A binder for this site on the Pca regulon regulatory protein from Rhodobacterales faces a surface of mixed chemistry. Nonpolar side chains lie among glutamates and exposed backbone groups, and covering the former can strip water from the latter, which then need new partners. All structures and binding changes described here come from computational prediction, not from experiment.

Target sequence: MQPEILTKDLSLTFMKGMTVLRAFDESHSQMSLAEIARLTNIERAAVRRLVLTLVHLGYVRKEENRYSLTPHVLVLGSGFLRGNQFGRLVQPIIELCARELGYSVSLAMRDGAAPVYVAQSSQQNARYTFGFTVGSHLSLLSTSMGRMLLAWGDEAWAQEMIETLPVERFTSETIIDRDQIAAEVRAIRLSGVSIVEGEFEAGAVGISVPVGPMGSADAALGVSEPMSEIAAEDYPRLTEILQRHAGQIANALR

The starting design is a helical minibinder of 65 residues: SSLMKRKLYIAYYALKRIMALGGSDDDIREAIAVYRDVLRRFPDQLTDDQIAEIHSNIRQLQALL

In silico complex, binder last:
Amino acid sequence: MQPEILTKDLSLTFMKGMTVLRAFDESHSQMSLAEIARLTNIERAAVRRLVLTLVHLGYVRKEENRYSLTPHVLVLGSGFLRGNQFGRLVQPIIELCARELGYSVSLAMRDGAAPVYVAQSSQQNARYTFGFTVGSHLSLLSTSMGRMLLAWGDEAWAQEMIETLPVERFTSETIIDRDQIAAEVRAIRLSGVSIVEGEFEAGAVGISVPVGPMGSADAALGVSEPMSEIAAEDYPRLTEILQRHAGQIANALR
Amino acid sequence: SSLMKRKLYIAYYALKRIMALGGSDDDIREAIAVYRDVLRRFPDQLTDDQIAEIHSNIRQLQALL
Repeated sequence: MQPEILTKDLSLTFMKGMTVLRAFDESHSQMSLAEIARLTNIERAAVRRLVLTLVHLGYVRKEENRYSLTPHVLVLGSGFLRGNQFGRLVQPIIELCARELGYSVSLAMRDGAAPVYVAQSSQQNARYTFGFTVGSHLSLLSTSMGRMLLAWGDEAWAQEMIETLPVERFTSETIIDRDQIAAEVRAIRLSGVSIVEGEFEAGAVGISVPVGPMGSADAALGVSEPMSEIAAEDYPRLTEILQRHAGQIANALR
Repeated sequence: SSLMKRKLYIAYYALKRIMALGGSDDDIREAIAVYRDVLRRFPDQLTDDQIAEIHSNIRQLQALL
């Protein structure tokens, strides 16, 4: 249960500052003030003050009339990874899981409307799909990780996400019908395993399992590989290995 | 097909979870429906052993209703 936070207790200026900071992503790595204002729907004068504050703090740099992130933003992530048991207890389990599977293994956590990879095994593969880099986000509706988090998370939240999030077609195989997405998530809720074939990247399969108990799990453990590397006959073995290590992660984080 | 195998696998894990943790009648009926959908959609891809296993799993689920 989240603590009660009243609207009057919020700093609207700080919220807008964070909104500006989060507007930078792969598609918007360098932006003018006008572009930031348009993207964030924040007034131009306010955007200017917020961006200049981020420049002063060292999180954004100005080059001529365009702005971009600095490496200082990575220090924020380091506080999460180093400031709790997560990296110390979880990373060894992920490495053991990857060694037993023979594939790179990733852990994703819910971050609002987008799952974020928070840990990944050091094992390298010649083929990677989206989300192999820590800090990357991926589709909640169309990936095995995203659907696993919907299935194992709060049911009201999952319903709202399925009903309201924009549905993007990534491939010809992407399920775009919201009722069909809901049916896939419901099947995952029953089975405890998410398998998505070709919907986020053509010719790729993702297999994910939950970390933690249903209704409160904010994490999922999984693999993403070319379907030429993982055949359907392998799904049971891979799932069982993932589930065992996911249980170890859940126990370690308790 | 890969789709058939995926659906069988999902249905099997749903069965395992229901047997281990219980489930509502609606959960049980939905698991049965997934198995029946496989029988309906992929009749030419299933072996006799697979068909027998699917019917056995449906009976296990039905016994819980």

Its first helix supplies most of the interface, and its second reaches the target near R186 and L190. Each variant makes one substitution in the best design so far and is compared with it.

E30P replaces a glutamate in the binder's second helix that rests against target R186 and L190 and forms a salt bridge with R186. Predicted affinity falls, and the variant cannot be placed reliably on the target. Proline lacks both the negative charge and the backbone NH used in helical hydrogen bonding, so it may cost the salt bridge and distort the helix at once.

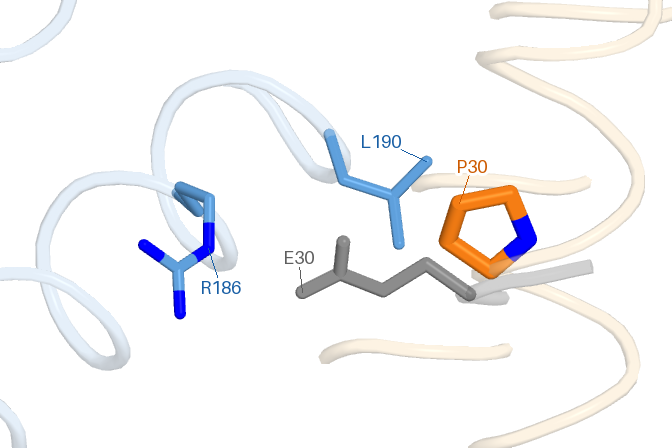
E30P is shown near target R186 and L190, with the old side chain gray, the new one orange and target residues blue. Throughout, dashed lines are the polar contacts of just the one model drawn; the description keeps to bonds found in a majority of the models.

K5R alters a first-helix lysine that touches target A232 and pairs with E233. Predicted affinity is essentially unchanged. Arginine keeps the salt bridge but leaves A232, while binder I10 and A14 lose contact with target V193 and S191, respectively. A larger cation seems to add nothing, and K5 stays.

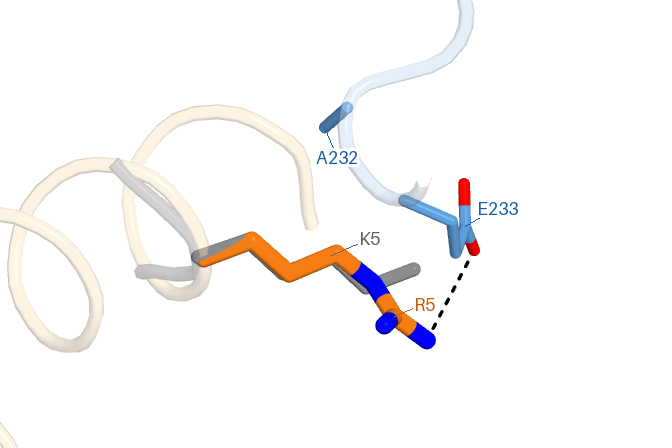
K5R is shown beside target A232 and E233.

D27E lengthens an acidic side chain in the second helix that lies against target L190. The complex is predicted to be about as stable as before. Glutamate touches the same leucine, and binder A14 loses contact with target S191. The extra methylene apparently finds no new partner, so D27 is retained.

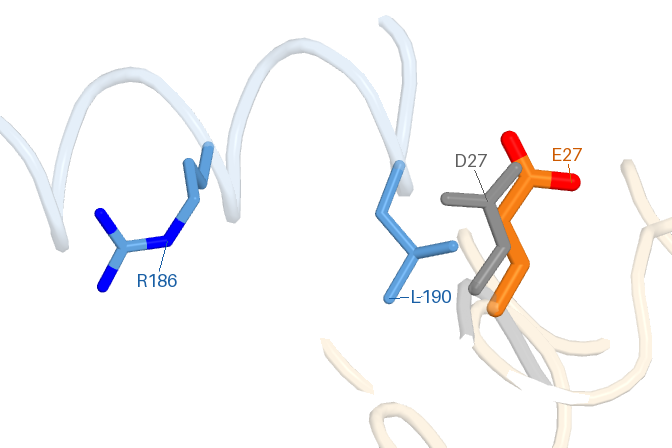
D27E appears with target R186 and L190.

R17Y changes a first-helix arginine that lies against target W152 and S191 and hydrogen-bonds to the L190 backbone. The substitution is predicted to destabilize the complex. No dependable binding geometry emerges, but a rigid ring plausibly cannot reproduce the way flexible arginine combines packing with a backbone hydrogen bond.

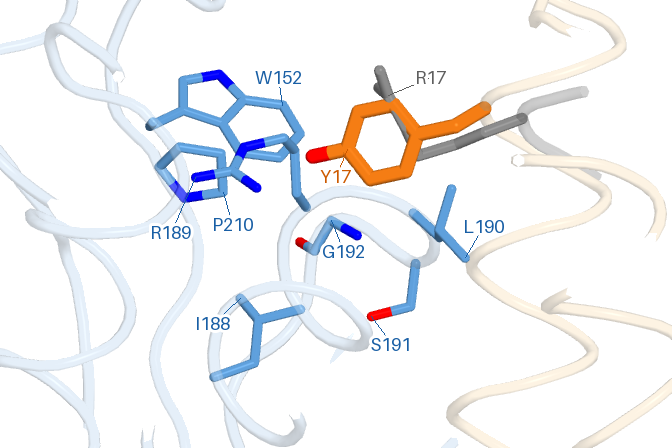
R17Y is laid onto the earlier design's pose, near target W152, L190 and S191.

Y9Q replaces a first-helix tyrosine that contacts target I195, Y235, P236 and T239, with hydrogen bonds to T239 and the Y235 backbone. Predicted affinity holds about level. Glutamine only grazes I195 and Y235, and the binder shifts: its Y13 gains contact with target P236, while its K5 and R6 lose packing. The contacts do not explain why so much can be given up so cheaply. Y9 stays.

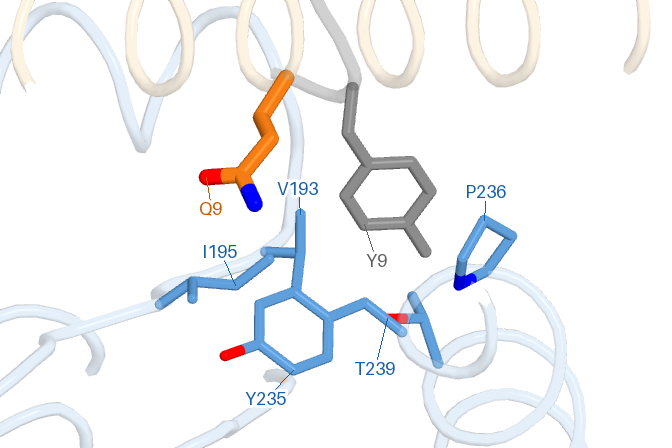
Y9Q is shown among target I195, Y235, P236 and T239.

I10V shortens a first-helix side chain nestled among target A187, S191, V193 and I195. There is no appreciable change in predicted affinity. Valine just brushes A187 and S191, and binder A14 loses its contact with S191. Isoleucine is kept, though its packing seems to contribute less than its central location suggests.

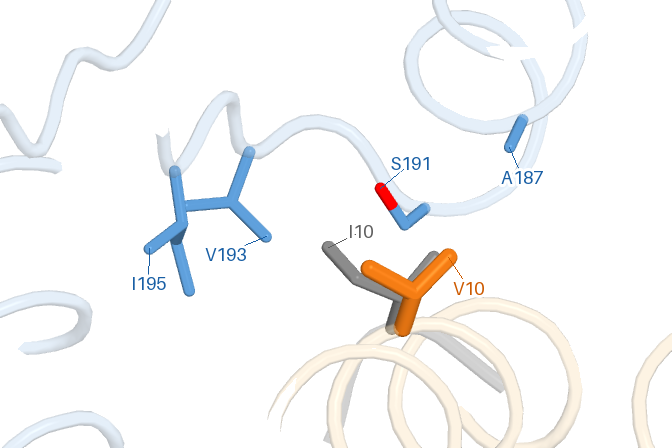
I10V appears with target A187, S191, V193 and I195.

Y13H exchanges a first-helix tyrosine that sits on target S191, V193 and T239 and hydrogen-bonds to E240. Predicted affinity falls, and the binder's placement becomes uncertain. Histidine is smaller and more polar, so it may cover this partly nonpolar patch less well.

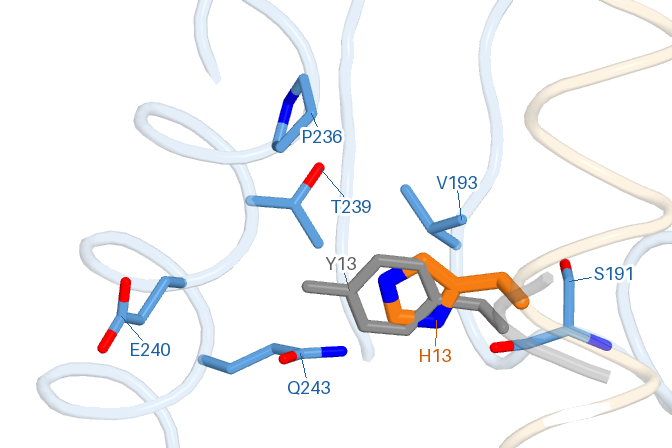
Y13H is shown near target S191, V193, T239 and E240.

In the first helix, R6 forms salt bridges with target E184 and E197 and lies along I195 and E197. The substitution R6Y is predicted to destabilize the complex, leaving no well-defined arrangement of the two proteins. A likely reason is that neutral tyrosine cannot replace a positive charge between two carboxylates.

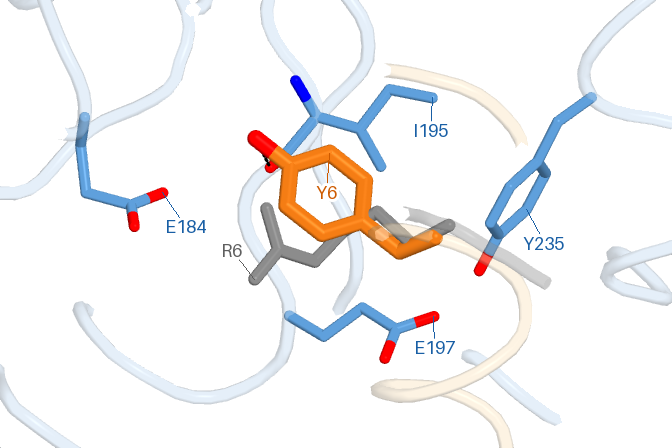
R6Y appears with target E184, I195, E197 and Y235.

K5E reverses the charge of the binder lysine that contacts target A232 and pairs with E233. Predicted affinity stays about the same. Glutamate still touches A232 but makes no salt bridge. Together with K5R, this suggests that the ion pair is worth little, perhaps because water solvates both charges well. The starting design remains the best so far.

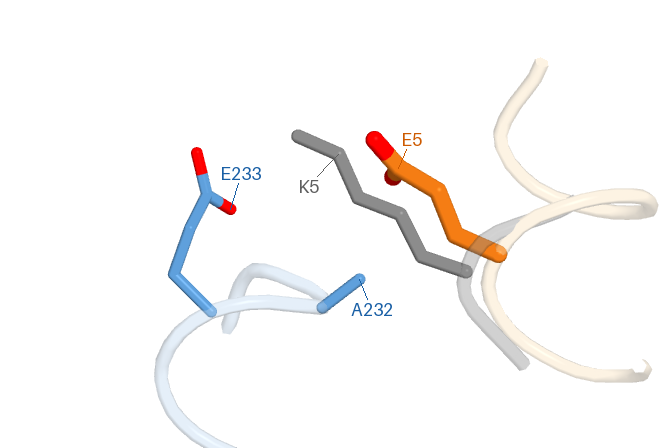
K5E is shown beside target A232 and E233.

S2R replaces a serine at the beginning of the first helix that hydrogen-bonds to target E197. Predicted affinity rises sharply. Arginine extends against target E197 and M227 and forms hydrogen bonds with Y235 and the backbones of M227 and I230. Its length probably delivers hydrogen-bond donors to a loop that serine cannot reach. S2R is carried forward.

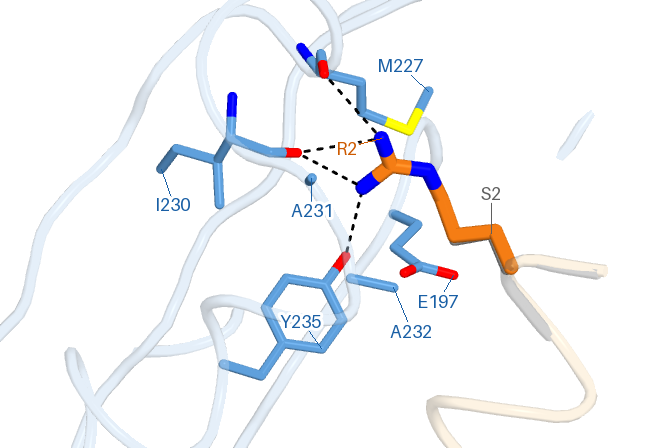
S2R is shown among target E197, M227, I230 and Y235.

On this new background, R17Q changes the binder arginine that meets target W152, S191 and the L190 backbone. Predicted affinity falls. Glutamine hydrogen-bonds to the R189 and L190 backbones but loses the packing against W152 and S191, and a new salt bridge from binder R2 to target E197 does not compensate. Backbone bonding alone seems insufficient here, possibly because arginine's flat, charged end also suits the tryptophan ring. R17 stays.

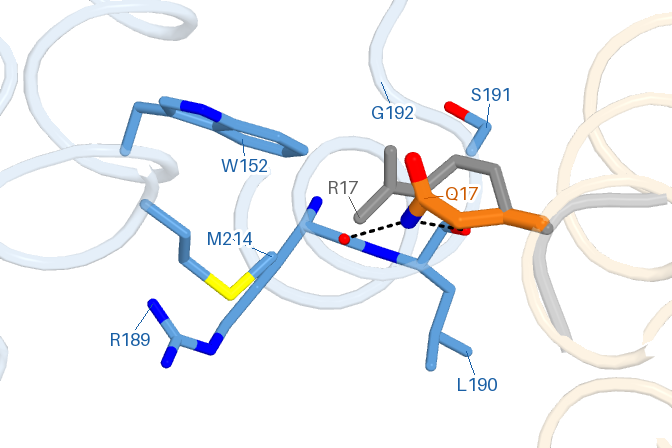
R17Q appears with target W152, R189, L190 and S191.

Y9R puts a cation in place of the binder tyrosine that contacts target I195, Y235, P236 and T239. This is predicted to destabilize the complex. Arginine retains I195 and Y235 and pairs with target E197, but the binder shifts. Its R2 gains a salt bridge with target E173 while losing its contacts with E197 and M227. The new arginine may compete for E197 and draw R2 out of a better arrangement, and it is not kept.

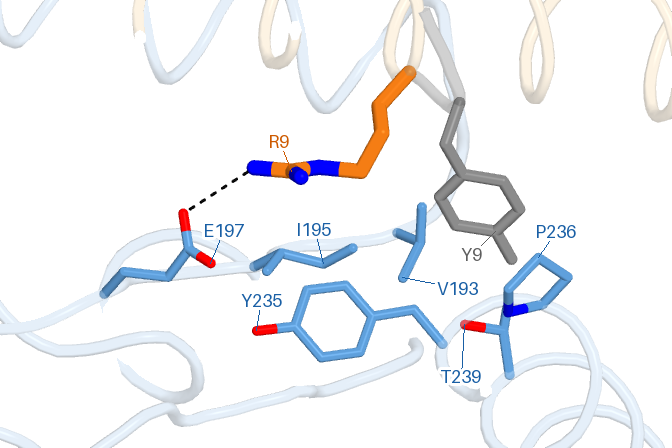
Y9R is shown near target I195, E197, Y235 and T239.

Y13M replaces a binder tyrosine that, in the best design so far, rests on target S191 and T239. The substitution is predicted to stabilize the complex greatly. Methionine settles against S191 and V193. Meanwhile, binder R2 gains a salt bridge with target E197 and contact with A231, but loses its bond to the M227 backbone. Read alongside Y13H, this suggests that a flexible, nonpolar side chain fits here better than a ring bearing polar groups, although the adjustment at R2 may contribute. Y13M is carried forward with S2R.

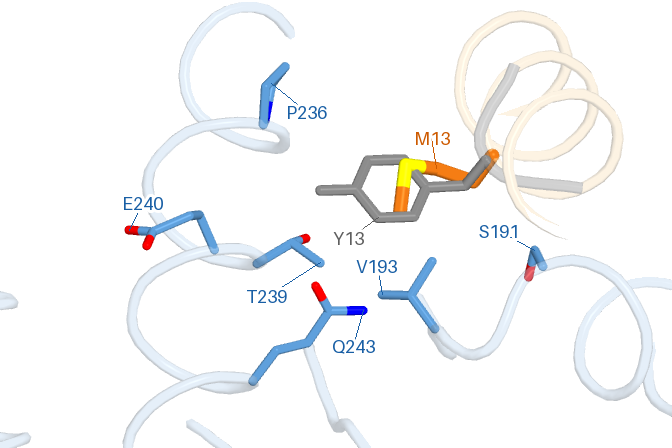
Y13M appears with target S191, V193 and T239.

Y9H puts a smaller ring where the binder's tyrosine now touches target I195, Y235 and P236 and hydrogen-bonds to T239. Predicted affinity scarcely moves. Histidine lies against Y235, P236 and T239 and preserves the hydrogen bond. Binder R2 and R6 each lose a salt bridge but gain other contacts, so the exchanges may roughly cancel. Y9 is retained.

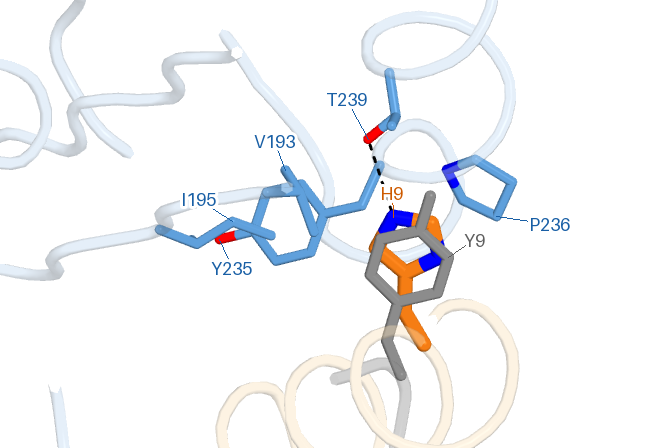
Y9H is shown among target I195, Y235, P236 and T239.

A31W enlarges a second-helix alanine that only skims target L190. Predicted affinity falls. Tryptophan contacts target A187 and L190, but binder I10 trades A187 for I195, and binder R6 and K7 both lose salt bridges to target E184. The bulky ring probably disturbs its neighbors more than its own packing repays, so A31 stays.

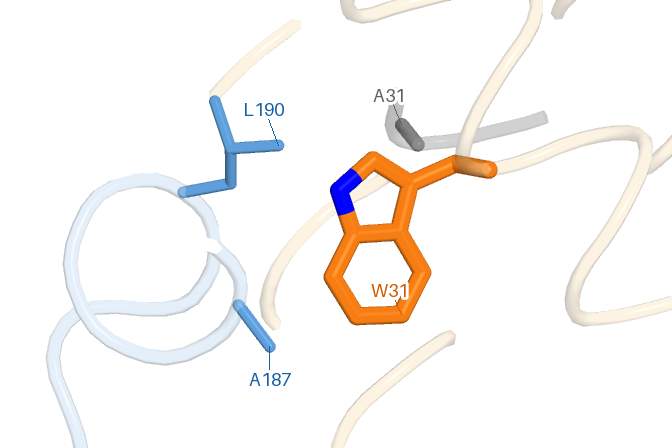
A31W appears beside target A187 and L190.

V34L extends a second-helix valine that makes only marginal contact with target A187. Predicted affinity rises. Leucine now sits against A187. Elsewhere, binder R2 exchanges its salt bridge with target E197 for a bond to the M227 backbone, and binder I10 leaves target V193. The added carbon likely closes a small gap without crowding the interface. V34L is kept.

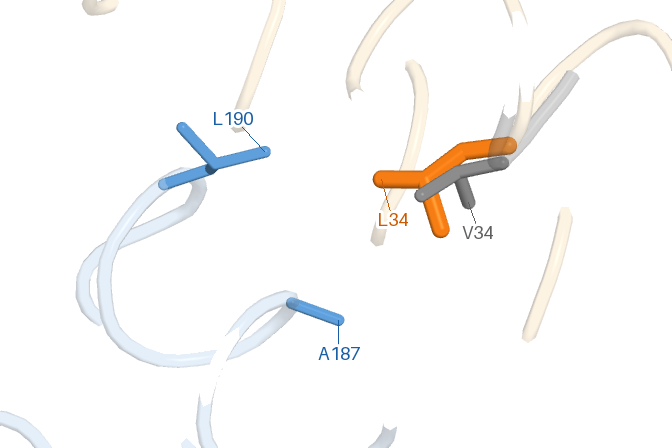
V34L is shown beside target A187 and L190.

The best design overall combines S2R, Y13M and V34L, with a confidently modelled interface and much higher predicted affinity than the start: SRLMKRKLYIAYMALKRIMALGGSDDDIREAIALYRDVLRRFPDQLTDDQIAEIHSNIRQLQALL

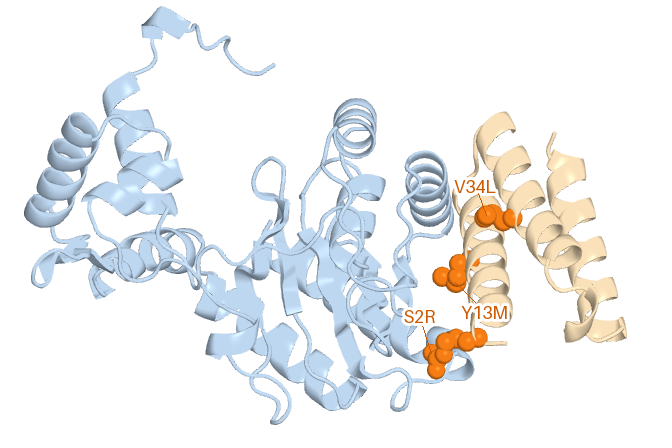
The whole final complex is shown with the target pale blue, the binder pale orange and the side chains that differ from the start as orange spheres.

Against this target, the predictions favor a first helix carrying three arginines: R2 to reach the target backbone at M227 and I230, R6 to pair with target E184 and E197, and R17 to lie against target W152 while bonding to the L190 backbone. They also favor nonpolar side chains of moderate size, with methionine at binder position 13 over target S191 and V193, and leucine at position 34 against target A187. Binder E30 is worth keeping opposite target R186, although a proline substitution cannot separate the role of charge from that of helix shape.

Binder positions 5, 10 and 27 tolerate the substitutions tried, and position 9 accepts the neutral residues tyrosine, histidine and glutamine. The predictions disfavor arginine at 9, histidine at 13, proline at 30, tryptophan at 31 and the tested replacements of R6 and R17. Added charge or bulk appears most useful where it reaches an unused part of the target while leaving neighboring binder residues well engaged.